Engineer: The target is a NUDIX hydrolase: MHPPQPLMILVAGPYRSGTGDDPALIAANVRAMNDMAVRLFRAGHLPVLGEWFALPLIEHAGSRQIGDEIFNEIFHPVARRLVARCDACLRIGGPSKGADEMVELSRSMGKQVFFSFDEVPGCA

The starting nanobody, numbered sequentially along its chain, is: QLQLVESGGGLVQAGGSMRLSCAASGSIFGNLDGWHRQAPGKQRELVAAILSGYTSYDDSVKGRFTISRDNTKNTVYLQMNSLKVEDTAVYYCARENLLIPKGTYWGQGTQVTVSS

A model of the two together, with the target as the first chain:
């Protein structure tokens, strides 16, 4: 039996949801997504977060404020392009409309969707 | 390497105002920034934090202190109004980049002394 094929996996989880916009709690949500990305890497996959691609582009393009025209030009389209290139989406964390939109988009493109790390096949 | 440089501290009378600045190098996005303070004989405590425009404050300073960021200068500010003697402390800025986390980087600290 051969090992499962490596996947490119988008990690989707809450950013502001459940935080009352407290910076420390938002940071905790980001750390949870980054920690899951490390777990996916160690399982032999290629993890992806939208922020890893979008934020450097936004900064280099000259955005100075979240929600300015340059920020909005890049942030959401990057997420859509990433879903198109990923093999799967792993949904983590509590309620989040944005994370659920990534799941729906992934399904609409015929991508696999996981709801826990245990569902992800290892391929290391 | 990330560098944090505080300025703006000093002596001020109770009821007065002061603005601290923390100039940083590196990326302007993805940063959890904060101001902490340490009074003599006390533990360092978080005073205010900012991430992506969202802010939070310790209850003892809420309504008097404002944290903000000027992304053009990659600089974080703490505007301190209605200062009390109890605000006397060494104030430290701190930064953690959440995209490439290597722990919290700290400035060297600036003394704020509030006289009655």

Analyst: Every structure and binding outcome here is a computed prediction, not a measurement.

Engineer: Binder Lys102, in CDR3, has no steady target contact. Is K102T bad news for binding?

Analyst: Yes, predicted binding weakens, so the starting design stays. Thr102 makes no steady contact either. Elsewhere, binder Leu51 loses target Ala27 and binder Ser56 loses target Pro23, but other contacts form, leaving the cause unclear.

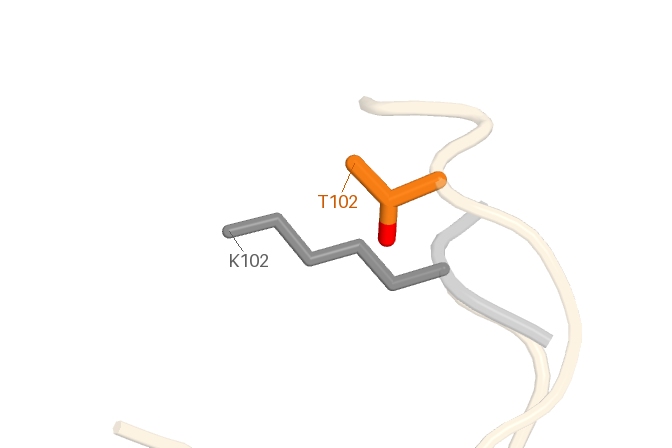
K102T, with the old side chain gray and the new orange; target residues, blue in close-ups, are too distant to appear. In every panel, a dashed line is a polar contact in that particular model; the text counts only contacts that most of the models share.

Engineer: Binder Ile100, also in CDR3, lacks a steady partner too. Gain, loss or no change from I100P?

Analyst: A predicted gain, making this mutant the best design so far. Pro100 rests against target Trp52. Proline stacks well on aromatic rings and may also stiffen the loop.

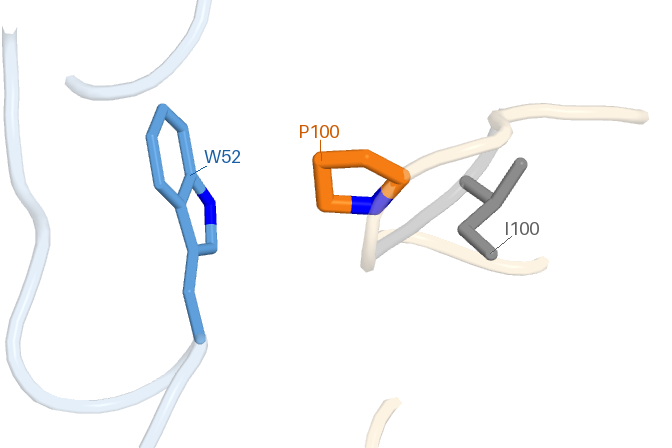
I100P beside target Trp52.

Engineer: In CDR1, binder Ile28 lies against target Glu59 and hydrogen-bonds to it through the backbone. How does binding shift with I28N?

Analyst: Sharply downward in the prediction, so Ile28 stays. No reliable pose emerges, and I can only infer that a nonpolar side chain helps seat this loop.

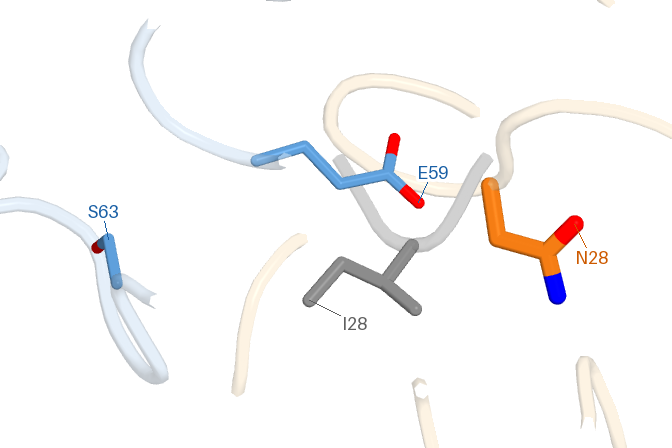
I28N with target Glu59 and Ser63.

Engineer: Binder Gly26 grazes target Glu59, and binder Ile50, in CDR2, grazes target Pro23. Is G26R/I50W bad news?

Analyst: Yes, very bad for predicted binding, and both are dropped. The binder has no convincing placement. Either larger side chain might crowd its loop, but their effects can't be separated.

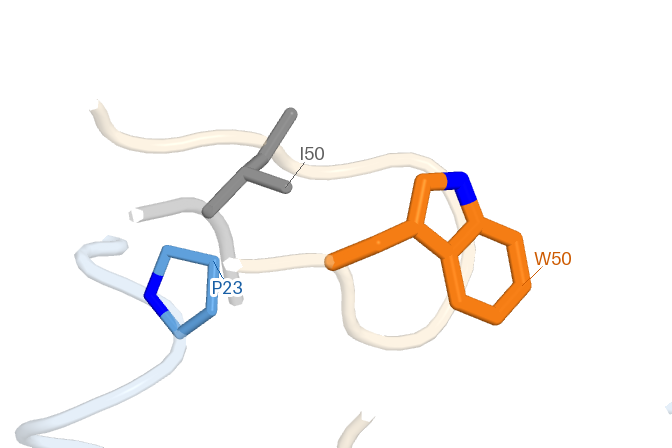
I50W with target Pro23.

Engineer: Binder Phe29 nestles among target Leu55, Ile58, Glu59 and Ser63 through Ile66, while binder Pro100 meets target Trp52. Gain, loss or no change from F29W/P100N?

Analyst: A computed loss, so neither is kept. Trp29 sits against target Pro56, Glu59 and His60, and Asn100 has no stable partner. The binder moves, losing hydrogen bonds to target Tyr15, Glu59 and Arg64. Tryptophan may be too large for the site, though losing proline could also matter.

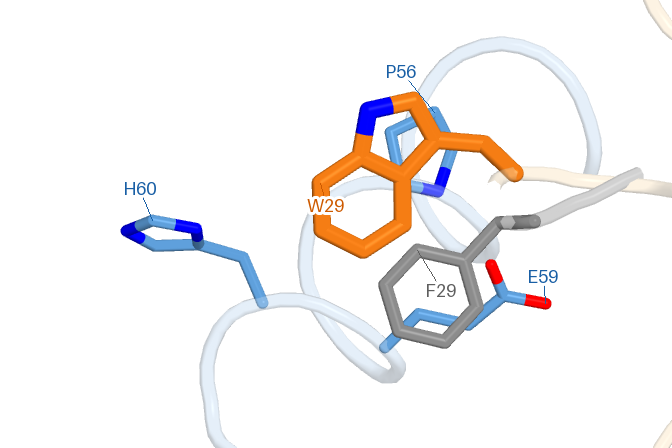
F29W with target Pro56, Glu59 and His60, the old binder overlaid on the new pose.

Engineer: Binder Ser27 brushes target Glu59, and binder Leu99 contacts target Glu51, Trp52 and Leu55. How does binding shift with S27Y/L99Y?

Analyst: Steeply downward, as modelled, and the pair is discarded. Tyr27 leans on Glu59, and Tyr99 adds target Val30 to leucine's partners. However, binder Ile28 and Phe29 lose some packing, so the added bulk may unsettle CDR1.

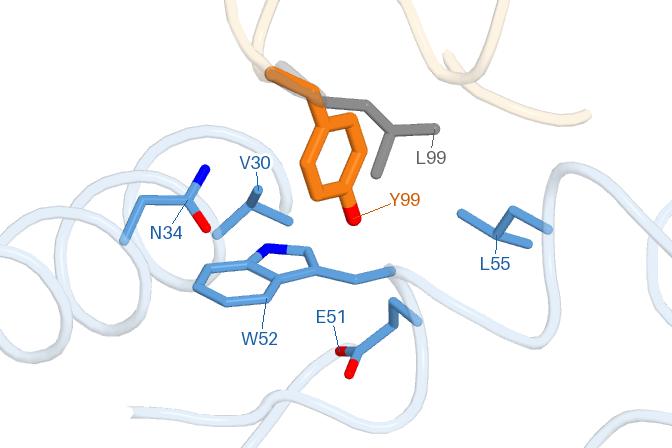
L99Y among target Val30, Asn34, Glu51, Trp52 and Leu55.

Engineer: Binder Ile50 only skims target Pro23. Is I50M bad news?

Analyst: Yes, expected binding falls, so isoleucine remains. Met50 skims Pro23 just as lightly. Contacts elsewhere come and go without offering a clear explanation.

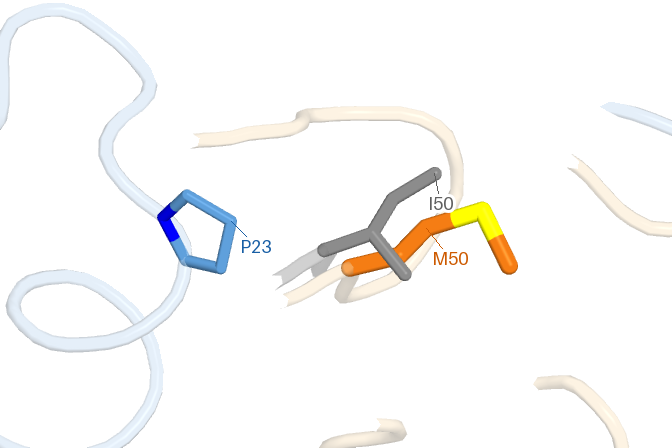
I50M with target Pro23.

Engineer: Binder Ser56 touches target Pro23, and binder Lys102 now lies near the similarly charged target Arg31. Gain, loss or no change from S56F/K102T?

Analyst: A predicted gain, and both join I100P in the best design so far. Phe56 lies against Pro23, while Thr102 grazes target Asn34. The aromatic ring may cover proline better, and removing lysine may ease repulsion. Neither earns sole credit, since K102T alone was unfavorable in a different background.

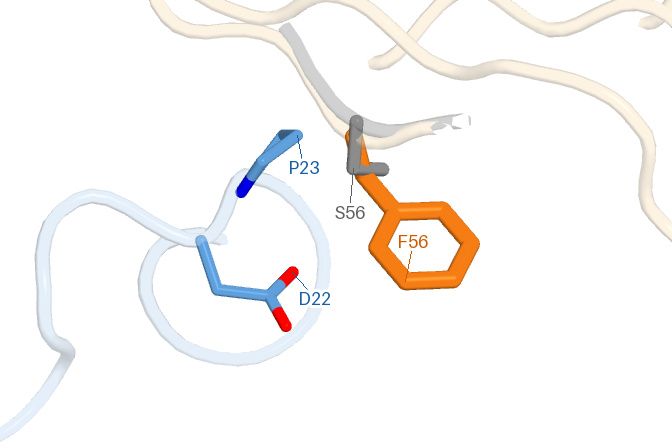
S56F with target Asp22 and Pro23.

Engineer: Binder Leu51, in CDR2, contacts Pro23, Ile26 and Ala27 on a target helix. Binder Pro100 now touches target Asn34 and Trp52. How does binding shift with L51G/P100I?

Analyst: It is predicted to drop a long way, so neither carries forward. There is no dependable pose to inspect. Glycine removes a hydrophobic side chain and isoleucine undoes an earlier gain, so both plausibly contribute.

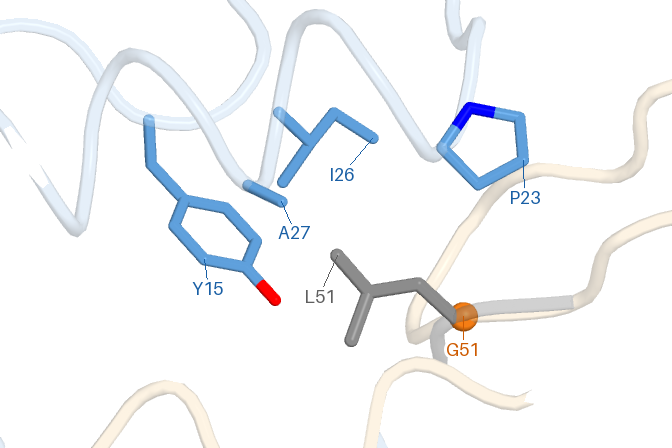
L51G overlaid on the earlier design's pose, with target Tyr15, Pro23, Ile26 and Ala27.

Engineer: Binder Ser52, in CDR2, hydrogen-bonds to target Tyr15 and touches target Ile66. Is S52D bad news?

Analyst: No, it's good news for predicted binding, and this mutant becomes the best design so far. Asp52 keeps the same contacts, so they don't explain the gain. Its carboxylate may accept a stronger hydrogen bond from the tyrosine.

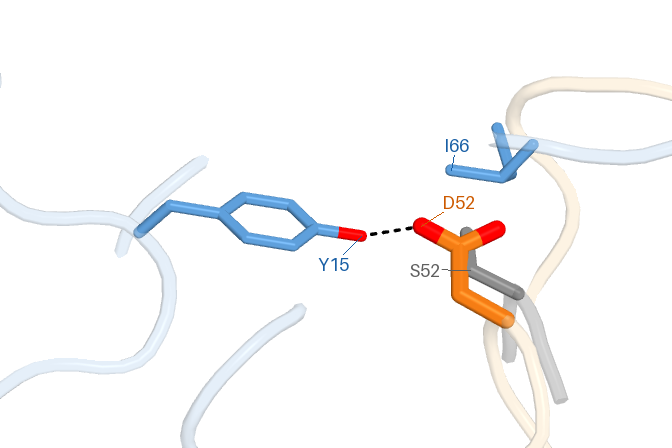
S52D with target Tyr15 and Ile66.

Engineer: In CDR3, binder Leu98 touches target Ala27 and makes a backbone hydrogen bond to target Asn34. Gain, loss or no change from L98W?

Analyst: A large computed loss, so leucine stays. Trp98 keeps the hydrogen bond but trades Ala27 for target Val30, and binder Phe29 loses target Arg64. The big ring may fit poorly against this helix.

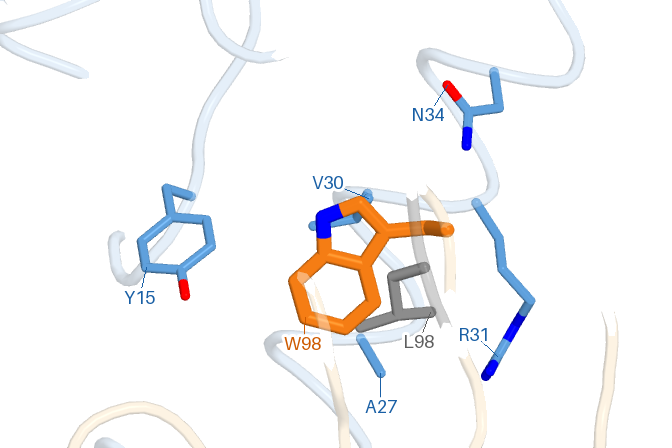
L98W with target Tyr15, Ala27, Val30, Arg31 and Asn34.

Engineer: Binder Ile28 now touches target Arg64 as well as Glu59. Binder Tyr54, in CDR2, hydrogen-bonds to target Arg16 and rests against it, Asp21 and Ile26. How does binding shift with I28N/Y54E?

Analyst: Far downward in the prediction, and both are rejected. Asn28 adds a hydrogen bond to Glu59 but loses Arg64. Glu54 loses Arg16 and brings negative charge near Asp21. Repulsion probably hurts, although I28N has already fared badly alone.

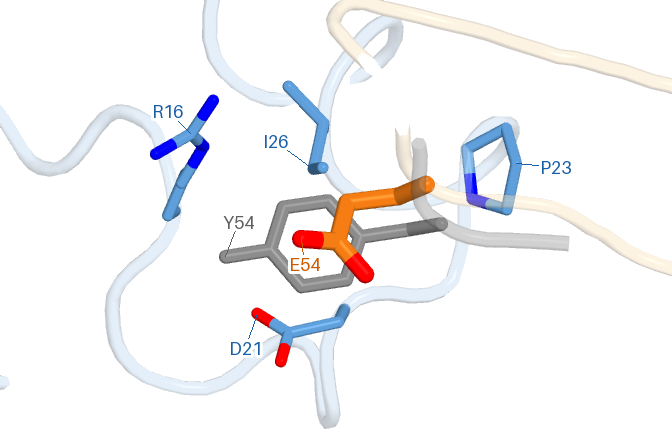
Y54E with target Arg16, Asp21, Pro23 and Ile26.

Engineer: Starting from those same contacts of binder Ile28 and Tyr54, is I28H/Y54T bad news?

Analyst: Yes, modelled binding weakens, and neither is retained. His28 adds a hydrogen bond to target Glu59 but loses target Arg64. Thr54 keeps target Asp21 and Ile26 but misses Arg16. Either lost arginine contact could matter.

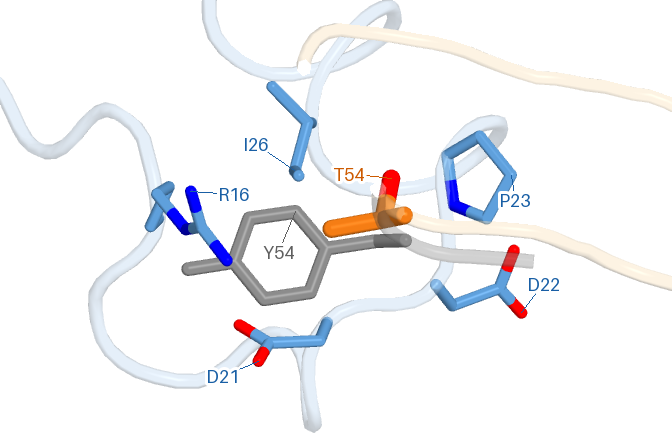
Y54T with target Arg16, Asp21, Asp22, Pro23 and Ile26.

Engineer: Binder Glu96, in CDR3, forms a salt bridge with target Arg31. Gain, loss or no change from E96W?

Analyst: A heavy predicted loss, so glutamate stays. The mutant finds no trustworthy pose. Tryptophan cannot supply the opposite charge, and its bulk may add to the cost.

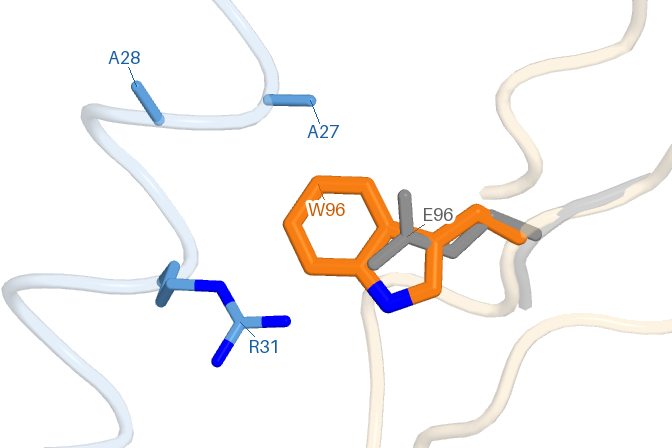
E96W with target Ala27, Ala28 and Arg31.

Engineer: Binder Ile28 still lies against target Glu59 and Arg64. How does binding shift with I28T?

Analyst: Downward, as computed, so it isn't adopted. Thr28 keeps the backbone hydrogen bond to Glu59 and adds another, but no longer packs against either residue. As with asparagine and histidine, extra polar bonding seems a poor replacement for isoleucine's nonpolar surface.

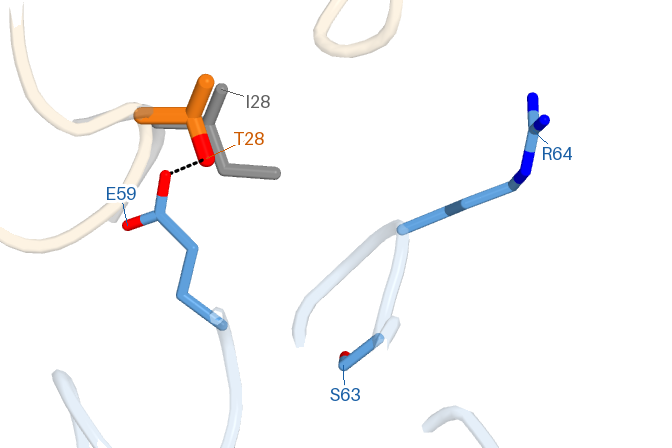
I28T with target Glu59, Ser63 and Arg64.

Engineer: Binder Tyr54 still contacts target Arg16, Asp21 and Ile26, hydrogen-bonding to the arginine. Is Y54I bad news?

Analyst: Yes, predicted binding declines, and tyrosine stays. Ile54 touches the same residues plus target Pro23, but loses the hydrogen bond. Glutamate and threonine lose it too, suggesting that packing alone can't replace it.

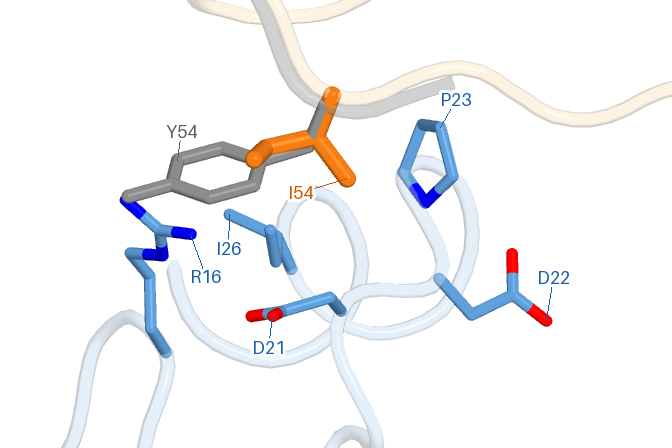
Y54I with target Arg16, Asp21, Asp22, Pro23 and Ile26.

Engineer: Which design ranks highest overall?

Analyst: The S52D/S56F/I100P/K102T mutant, predicted to bind far better than the start: QLQLVESGGGLVQAGGSMRLSCAASGSIFGNLDGWHRQAPGKQRELVAAILDGYTFYDDSVKGRFTISRDNTKNTVYLQMNSLKVEDTAVYYCARENLLPPTGTYWGQGTQVTVSS

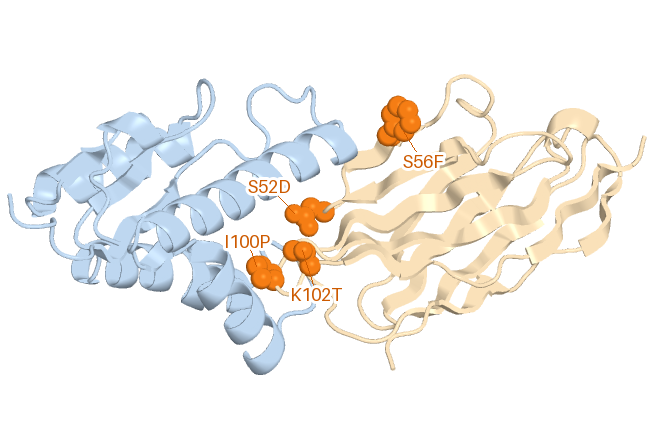
The whole final complex, target pale blue and binder pale orange, with side chains that differ from the start as orange spheres.

Engineer: What does this target want from a binder?

Analyst: The predictions favor well-fitted nonpolar side chains against its helices. Binder Ile28 and Phe29 cover the target's stretch from Leu55 into the Arg64 loop. Binder Leu32, Leu51 and Phe56 gather around target Pro23. Binder Leu98 meets target Ala27, while binder Leu99 and Pro100 meet target Trp52.

They also favor specific polar partners: binder Asp52 for target Tyr15, binder Tyr54 for target Arg16, and acidic binder Glu96 for target Arg31. The binder's framework Asn71 hydrogen-bonds to the backbone of target Arg64, though no substitution tests it.

On the binder, they disfavor polar residues at 28, replacing Tyr54, methionine at 50, and tryptophan at 96 or 98. Extra bulk at 29 or 99 and glycine at 51 also look risky, although that evidence comes only from paired substitutions.